# Designing a minibinder for a SIS domain-containing protein

How does a small helical protein grip a surface made largely of loops? This site on a SIS domain-containing protein presents serine and threonine hydroxyls, exposed backbone and a few charges, alongside a methionine and a proline. Polar groups give up water when they are buried, so a binder must offer them new partners while also fitting the surface.

Target sequence: MDTKDVLSKILTEISAQVSSINEEQLSQFKNAIIAAQHIFLAGTGRSGLMIGAFANRLMHLGLNVSLITEISKPRANVGDLLILGSSSGETKSLIAYANQAKALGVKIILFTTNSNSSLAKLADNIVAIPIKVLELNQPMGSTFEQLSLLTYDSIVYSLMTELQQTPELMKNRHANIE

Starting binder: SGFREDHYALLDEVEANPGLTDEQIKDKLLAVALGGTDEEEVINALYQFYEEFPYLDMVATEVYRKYLAAQ

The predicted pose of the binder on its target:
């Protein structure tokens, strides 16, 4: 199978999952982002890379964001938001962050495939990404990571209108020391 | 003991025993998965196994496909 055929198959399999994503959960997620004073984000491994891409775009929208791993992140307070990405919802380090956030009154939103997980029980809201049986033999987690990135980008696109963010406004926030 | 206990015991065993081969881990993970009665719970456990041991992603993938083929 040629690489371009594999790409087409990945896109087909991801596209088949879209109808299973709950629009009300996405709406609640967007509303929490808009309401937050500061947004903290965390994920591990490749899920963490996708969360990093999301954080970067949220910053372009003019939102106050920090990855949990950033040394320069501010103090968390009531009115802040913690966004977590974890396919299993059982990632130990993220559970530790969620417990700390909960003790501080920080709102928690989780992107996951498992609505019955430990993280899901700690979260105020969940975006469930149900993964159906797939034909491609990708490394475990690949489909969740791929669909999460595209869902994050779709949320950003939707927020551009709601936050009145023009391409010029976003351009002026891009990093220019690189 | 139950599926959840067997799953968490396997996570501990793999962490504690770096000498286990991929084939040994695959056999153990499949045995735990086949002991599960709730497909969604088993799939979530395989995702957790991957997240705990990212370098065993293809071991988890092979077990996932073998488990589904047995359903």

Every structure and binding verdict here comes from computation, not from experiment. Each variant makes one or more swaps in the current lead, the best design so far, and is compared with it. Swaps carry forward only when the variant becomes the lead.

## Helices 3 and 4 against the target loops

What does H7F/Y64R do to the starting design? Binder His7, in helix 1, has no lasting target contact, while Tyr64, in helix 4, only grazes target Lys132, Val133, Leu134 and Met140.

Prediction: The pair is beneficial and becomes the current lead. Arg64 hydrogen-bonds to target Asn137 and the Gln138 backbone and rests against Met140. Phe7 stays off the target, so arginine's long reach and donor groups are the likelier cause, though the swaps are not separated.

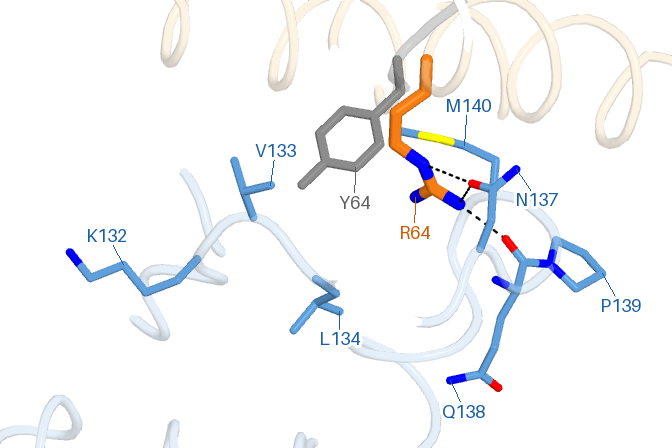
Y64R near target Asn137, Gln138 and Met140, with the old side chain gray, the new one orange and target residues blue. These views use one predicted model apiece and draw its polar contacts as dashes; the text goes by what most predictions agree on, which may be fewer bonds.

How does E39G/L46V/E51D fare in helix 3? Binder Glu39 brushes target Val133, Leu46 lies against target Met140, and Glu51 hydrogen-bonds to target Ser86, Ser87, Ser88 and Thr91.

Prediction: Computed affinity is lower, and the binder cannot be placed reliably. Aspartate may be too short to reach the hydroxyls, but glycine and valine could also weaken the helix.

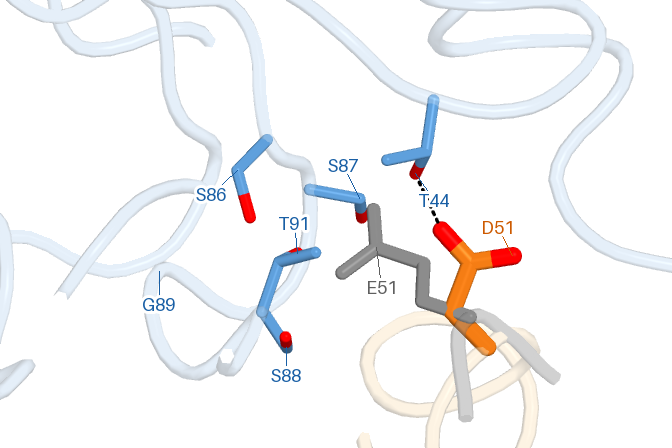
E51D beside target Ser86, Ser87, Ser88 and Thr91.

What follows from Y50L/R64I? Binder Tyr50, in helix 3, covers target Met140 and Gly141 and hydrogen-bonds to Glu145. Binder Arg64 engages target Asn137, Gln138 and Met140.

Prediction: The variant is strongly deleterious, with no dependable binding geometry. Neither new side chain can form hydrogen bonds, which plausibly loosens both helices' hold on the target.

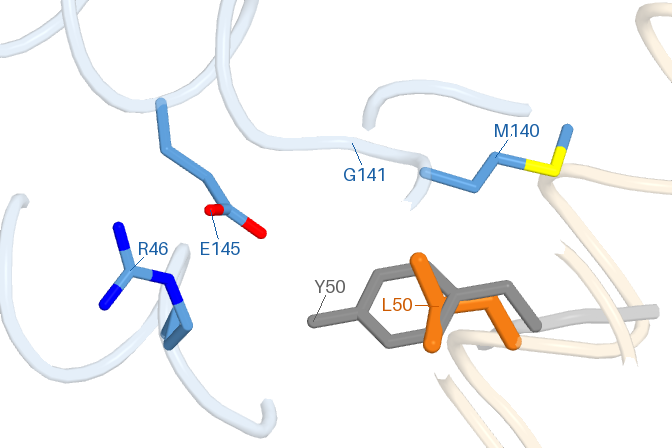
Y50L with target Arg46, Met140, Gly141 and Glu145.

What about Y47Q alone? Binder Tyr47, in helix 3, sits between two target loops, touching Ser87, Ser88, Met140 and Gly141.

Prediction: The swap is beneficial and is carried forward. Gln47 keeps these contacts except Gly141. Binder Asn44 gains a hydrogen bond to the target Ser88 backbone, and binder Asp12 replaces Glu15 in a salt bridge to target Lys92. A slimmer, flexible side chain may let the helix settle better.

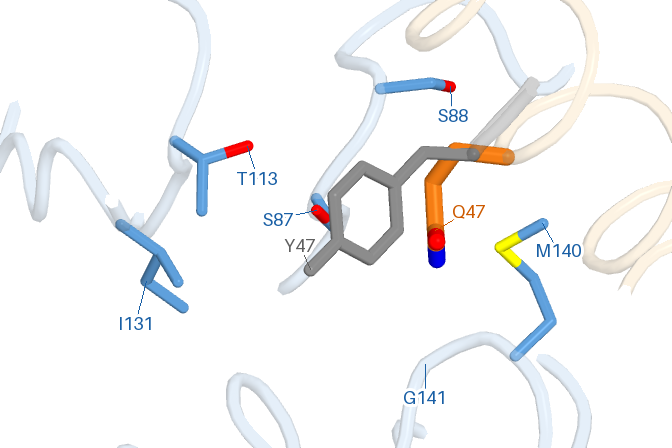
Y47Q among target Ser87, Ser88, Met140 and Gly141.

## Around target Glu90 and Lys92

What is the effect of E52D/A60V? Binder Glu52, in helix 3, touches target Thr91 and Lys92 and hydrogen-bonds to the latter's backbone. Binder Ala60, in helix 4, meets target Met140.

Prediction: The pair is neutral, and the current lead stays. Asp52 retains the Lys92 contacts and Val60 still meets Met140, so the replacements appear to do much the same jobs.

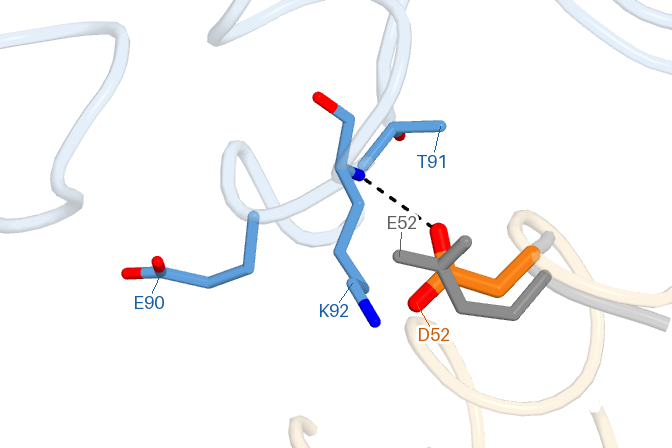
E52D beside target Glu90, Thr91 and Lys92.

How does E52Y/R65S compare? Binder Glu52 again starts against target Thr91 and Lys92, while Arg65, in helix 4, only skims target Asn137.

Prediction: Modelled affinity is much lower. Ser65 hydrogen-bonds to Asn137, but Tyr52 leans on Lys92 without the backbone bond, and binder Asp12 loses its salt bridge. Replacing an acid with a bulky ring beside this lysine is a likely cost.

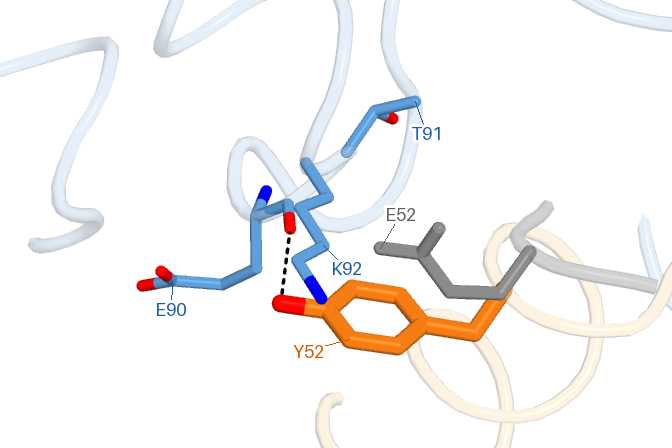
E52Y beside target Glu90, Thr91 and Lys92.

What happens with Q47M/E52D? Binder Gln47 touches target Ser87, Ser88 and Met140, and Glu52 holds the target Lys92 backbone.

Prediction: Expected affinity is higher, and both swaps enter the current lead. Met47 keeps glutamine's contacts and adds target Gly141, Asp52 keeps the backbone bond, and binder Glu15 regains its salt bridge to Lys92. Since E52D was part of a neutral pair, methionine probably matters more, perhaps offering nonpolar packing without tyrosine's rigid bulk.

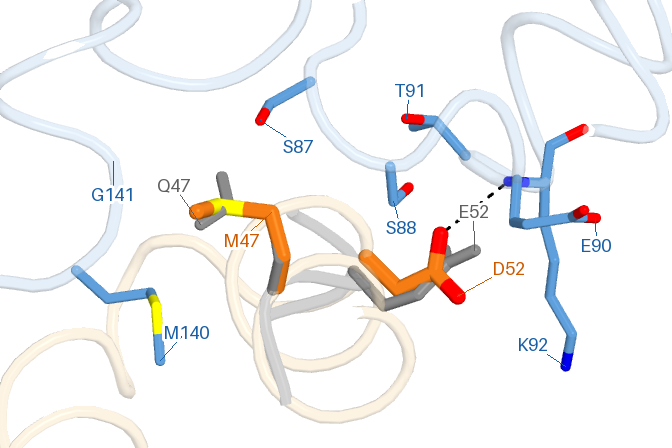
Q47M/E52D with target Ser87, Ser88, Lys92, Met140 and Gly141.

Where does M47I/Q48N take the design? Binder Met47 spans the two target loops, and its neighbour Gln48 lies against target Glu90, hydrogen-bonding to its backbone.

Prediction: The pair is deleterious. Asn48 preserves the Glu90 contacts, but Ile47 misses target Gly141, and the salt bridge from binder Asp12 to target Lys92 disappears. Branched isoleucine may fit this gap less easily than methionine.

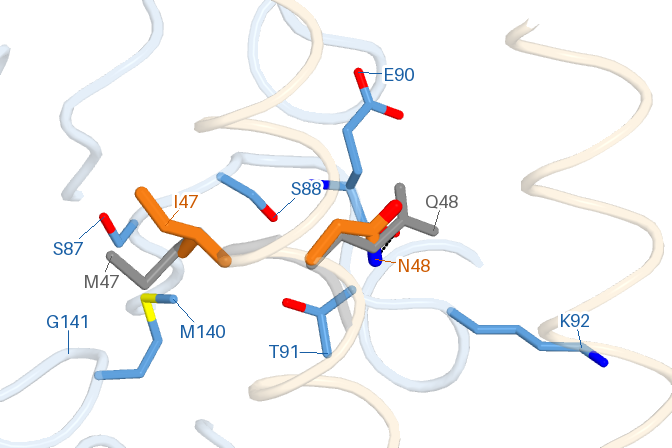
M47I/Q48N with target Ser87, Ser88, Glu90, Met140 and Gly141.

What does Y8D/E39K/Y55D change? Binder Tyr8, in helix 1, grazes target Glu90, while binder Glu39 and the loop residue Tyr55 make no persistent target contact.

Prediction: The variant is beneficial and becomes the current lead. None of the new residues steadily touches the target, so contacts do not explain the gain.

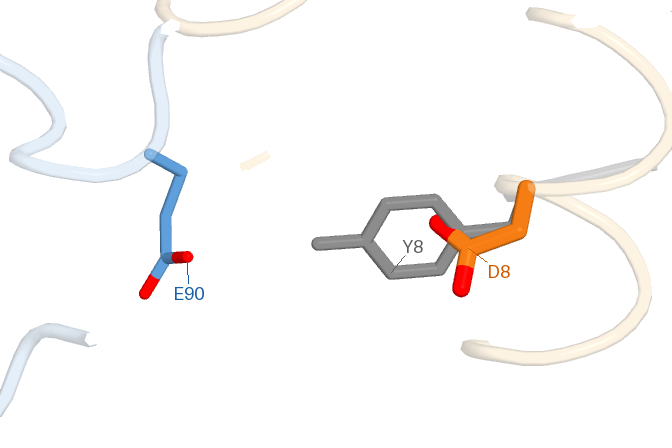
Y8D near target Glu90.

## The serine-rich loop and the Met140 loop

How does the site respond to N44Y/Y50W? Binder Asn44, in helix 3, hydrogen-bonds to target Asn114 and the Ser88 backbone. Binder Tyr50 now bonds to the target Arg46 backbone as well as Glu145.

Prediction: The pair is strongly deleterious. Tyr44 bonds to the target Thr113 backbone instead, Trp50 packs without either of tyrosine's hydrogen bonds, and binder Met47 loses target Ser87 and Gly141. The larger side chains seem to disturb a close polar fit.

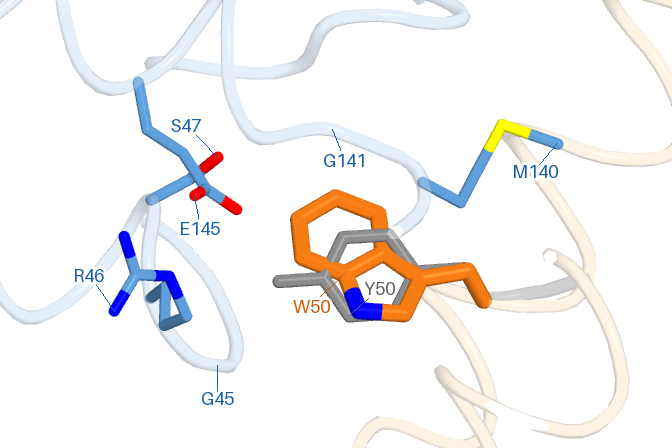
Y50W with target Arg46, Met140, Gly141 and Glu145.

What comes of E51Y/T61Y? Binder Glu51 bonds to the hydroxyls of target Ser86, Ser88 and Thr91 and the backbone of Ser87 and Ser88. Binder Thr61, in helix 4, touches target Pro139 and bonds to the Met140 backbone.

Prediction: Computed affinity is far lower, and no trustworthy placement emerges. A carboxylate can accept hydrogen bonds from several directions, an arrangement tyrosine probably cannot reproduce. The ring at binder position 61 may add crowding.

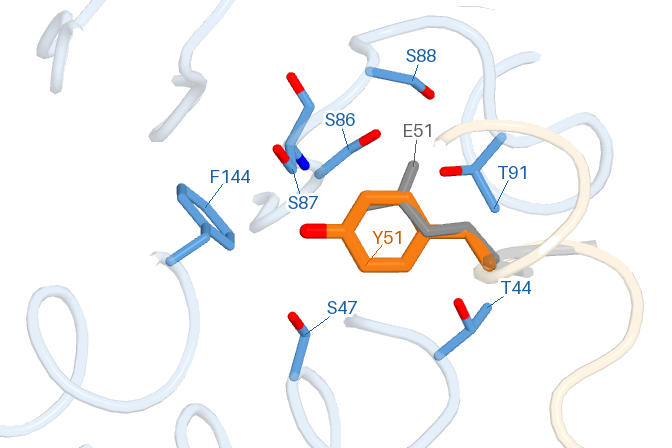
E51Y, laid onto the earlier design's pose, among target Ser86, Ser87, Ser88 and Thr91.

What does R64I do by itself? Binder Arg64 bonds to target Asn137 and the Gln138 backbone while lying along Met140.

Prediction: The swap is deleterious. Ile64 still touches Met140 but forfeits the hydrogen bonds, suggesting that arginine's polar tip matters. The drop is smaller than with Y50L/R64I, which hints that binder Tyr50 matters too, although the leads differ.

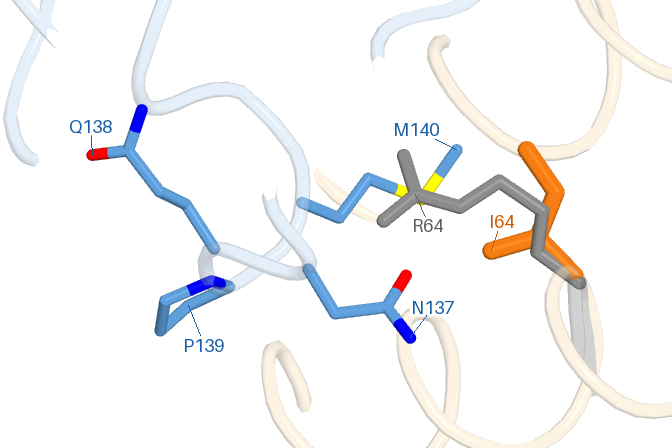
R64I beside target Asn137, Gln138, Pro139 and Met140.

What about N44R/Y50V/E51Y, all in helix 3? Binder Asn44 and Glu51 engage the target's serine-rich loop, while binder Tyr50 reaches target Arg46, Met140, Gly141 and Glu145.

Prediction: The variant is strongly deleterious, and its position on the target is uncertain. It probably dismantles much of the helix's hydrogen-bond network, though no single swap can be blamed.

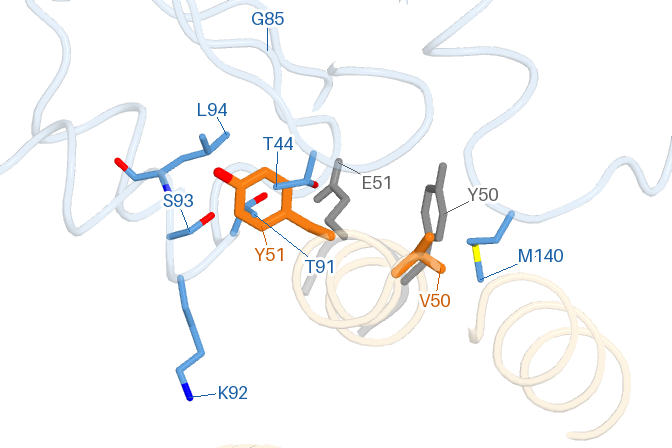
Y50V/E51Y, laid onto the earlier design's pose, with target Thr44, Thr91, Lys92 and Met140.

## The edge near target Asn114

How does N44K/D52S/R65H fare? Binder Asn44 bonds to target Ser88 and Asn114, Asp52 holds target Lys92, and Arg65 brushes target Asn137.

Prediction: Modelled affinity is much lower. Lys44 merely rests on Asn114, Ser52 has no stable target contact, and His65 remains marginal. The hydrogen bonds lost at binder positions 44 and 52 are the likeliest explanation.

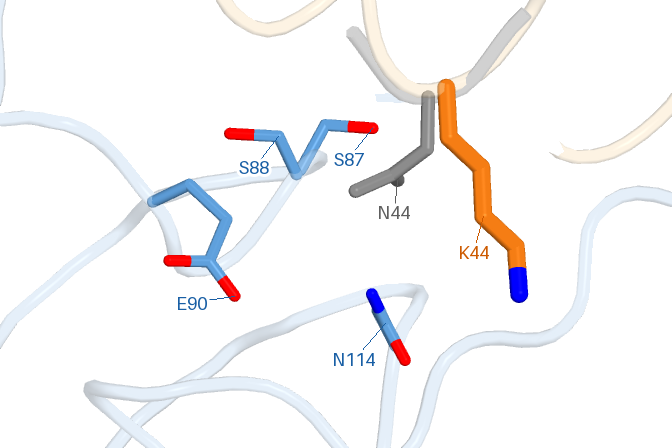
N44K near target Ser88, Glu90 and Asn114.

What results from N44R/R64N? Binder Asn44 links target Ser88 and Asn114, and Arg64 contacts target Asn137, Gln138 and Met140.

Prediction: The pair is deleterious. Arg44 keeps a bond to Asn114 but leaves Ser88, and Asn64 retains only the Met140 contact. Polarity alone seems insufficient when a side chain's length does not match the gap.

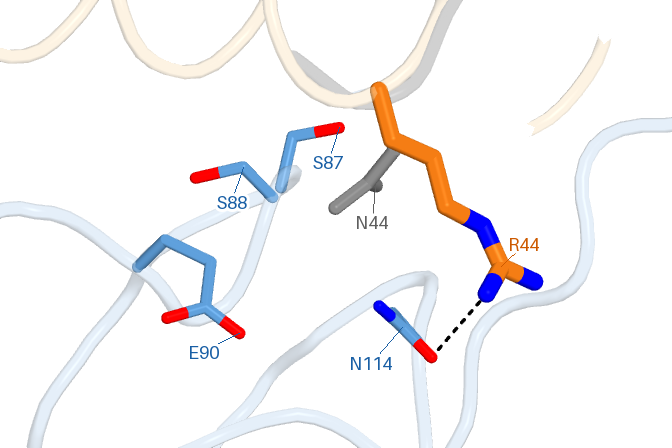
N44R near target Ser88, Glu90 and Asn114.

## The whole interface

The best design is the lead produced by Y8D/E39K/Y55D. It carries H7F/Y8D/E39K/Y47M/E52D/Y55D/Y64R relative to the start. Its predicted affinity is far higher, and its interface is modelled with confidence.

Final binder: SGFREDFDALLDEVEANPGLTDEQIKDKLLAVALGGTDKEEVINALMQFYEDFPDLDMVATEVRRKYLAAQ

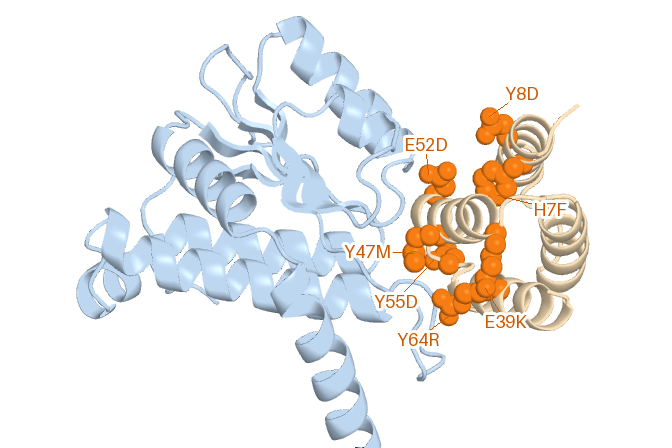
The final complex, with the target pale blue, the binder pale orange and side chains that differ from the start as orange spheres.

The predictions favor polar side chains that reach the target's loops precisely. On binder helix 3, these are Glu51 among the serine and threonine hydroxyls, Tyr50 toward target Arg46 and Glu145, and Asn44 between target Ser88 and Asn114, although the evidence for each comes from combined swaps. On helix 4, they favor Arg64, a long donor for target Asn137 and the Gln138 backbone.

They also favor a flexible, unbranched residue at binder position 47, with methionine in the best design, joining binder Ala60 and Thr61 around target Met140. Near target Lys92, either acid appears acceptable at binder position 52, while binder Asp12 and Glu15 supply salt bridges.

The predictions argue against bulky rings at binder positions 44, 51 and 52, long basic residues at 44, and swaps at 50 or 64 that keep the packing but surrender the hydrogen bonds.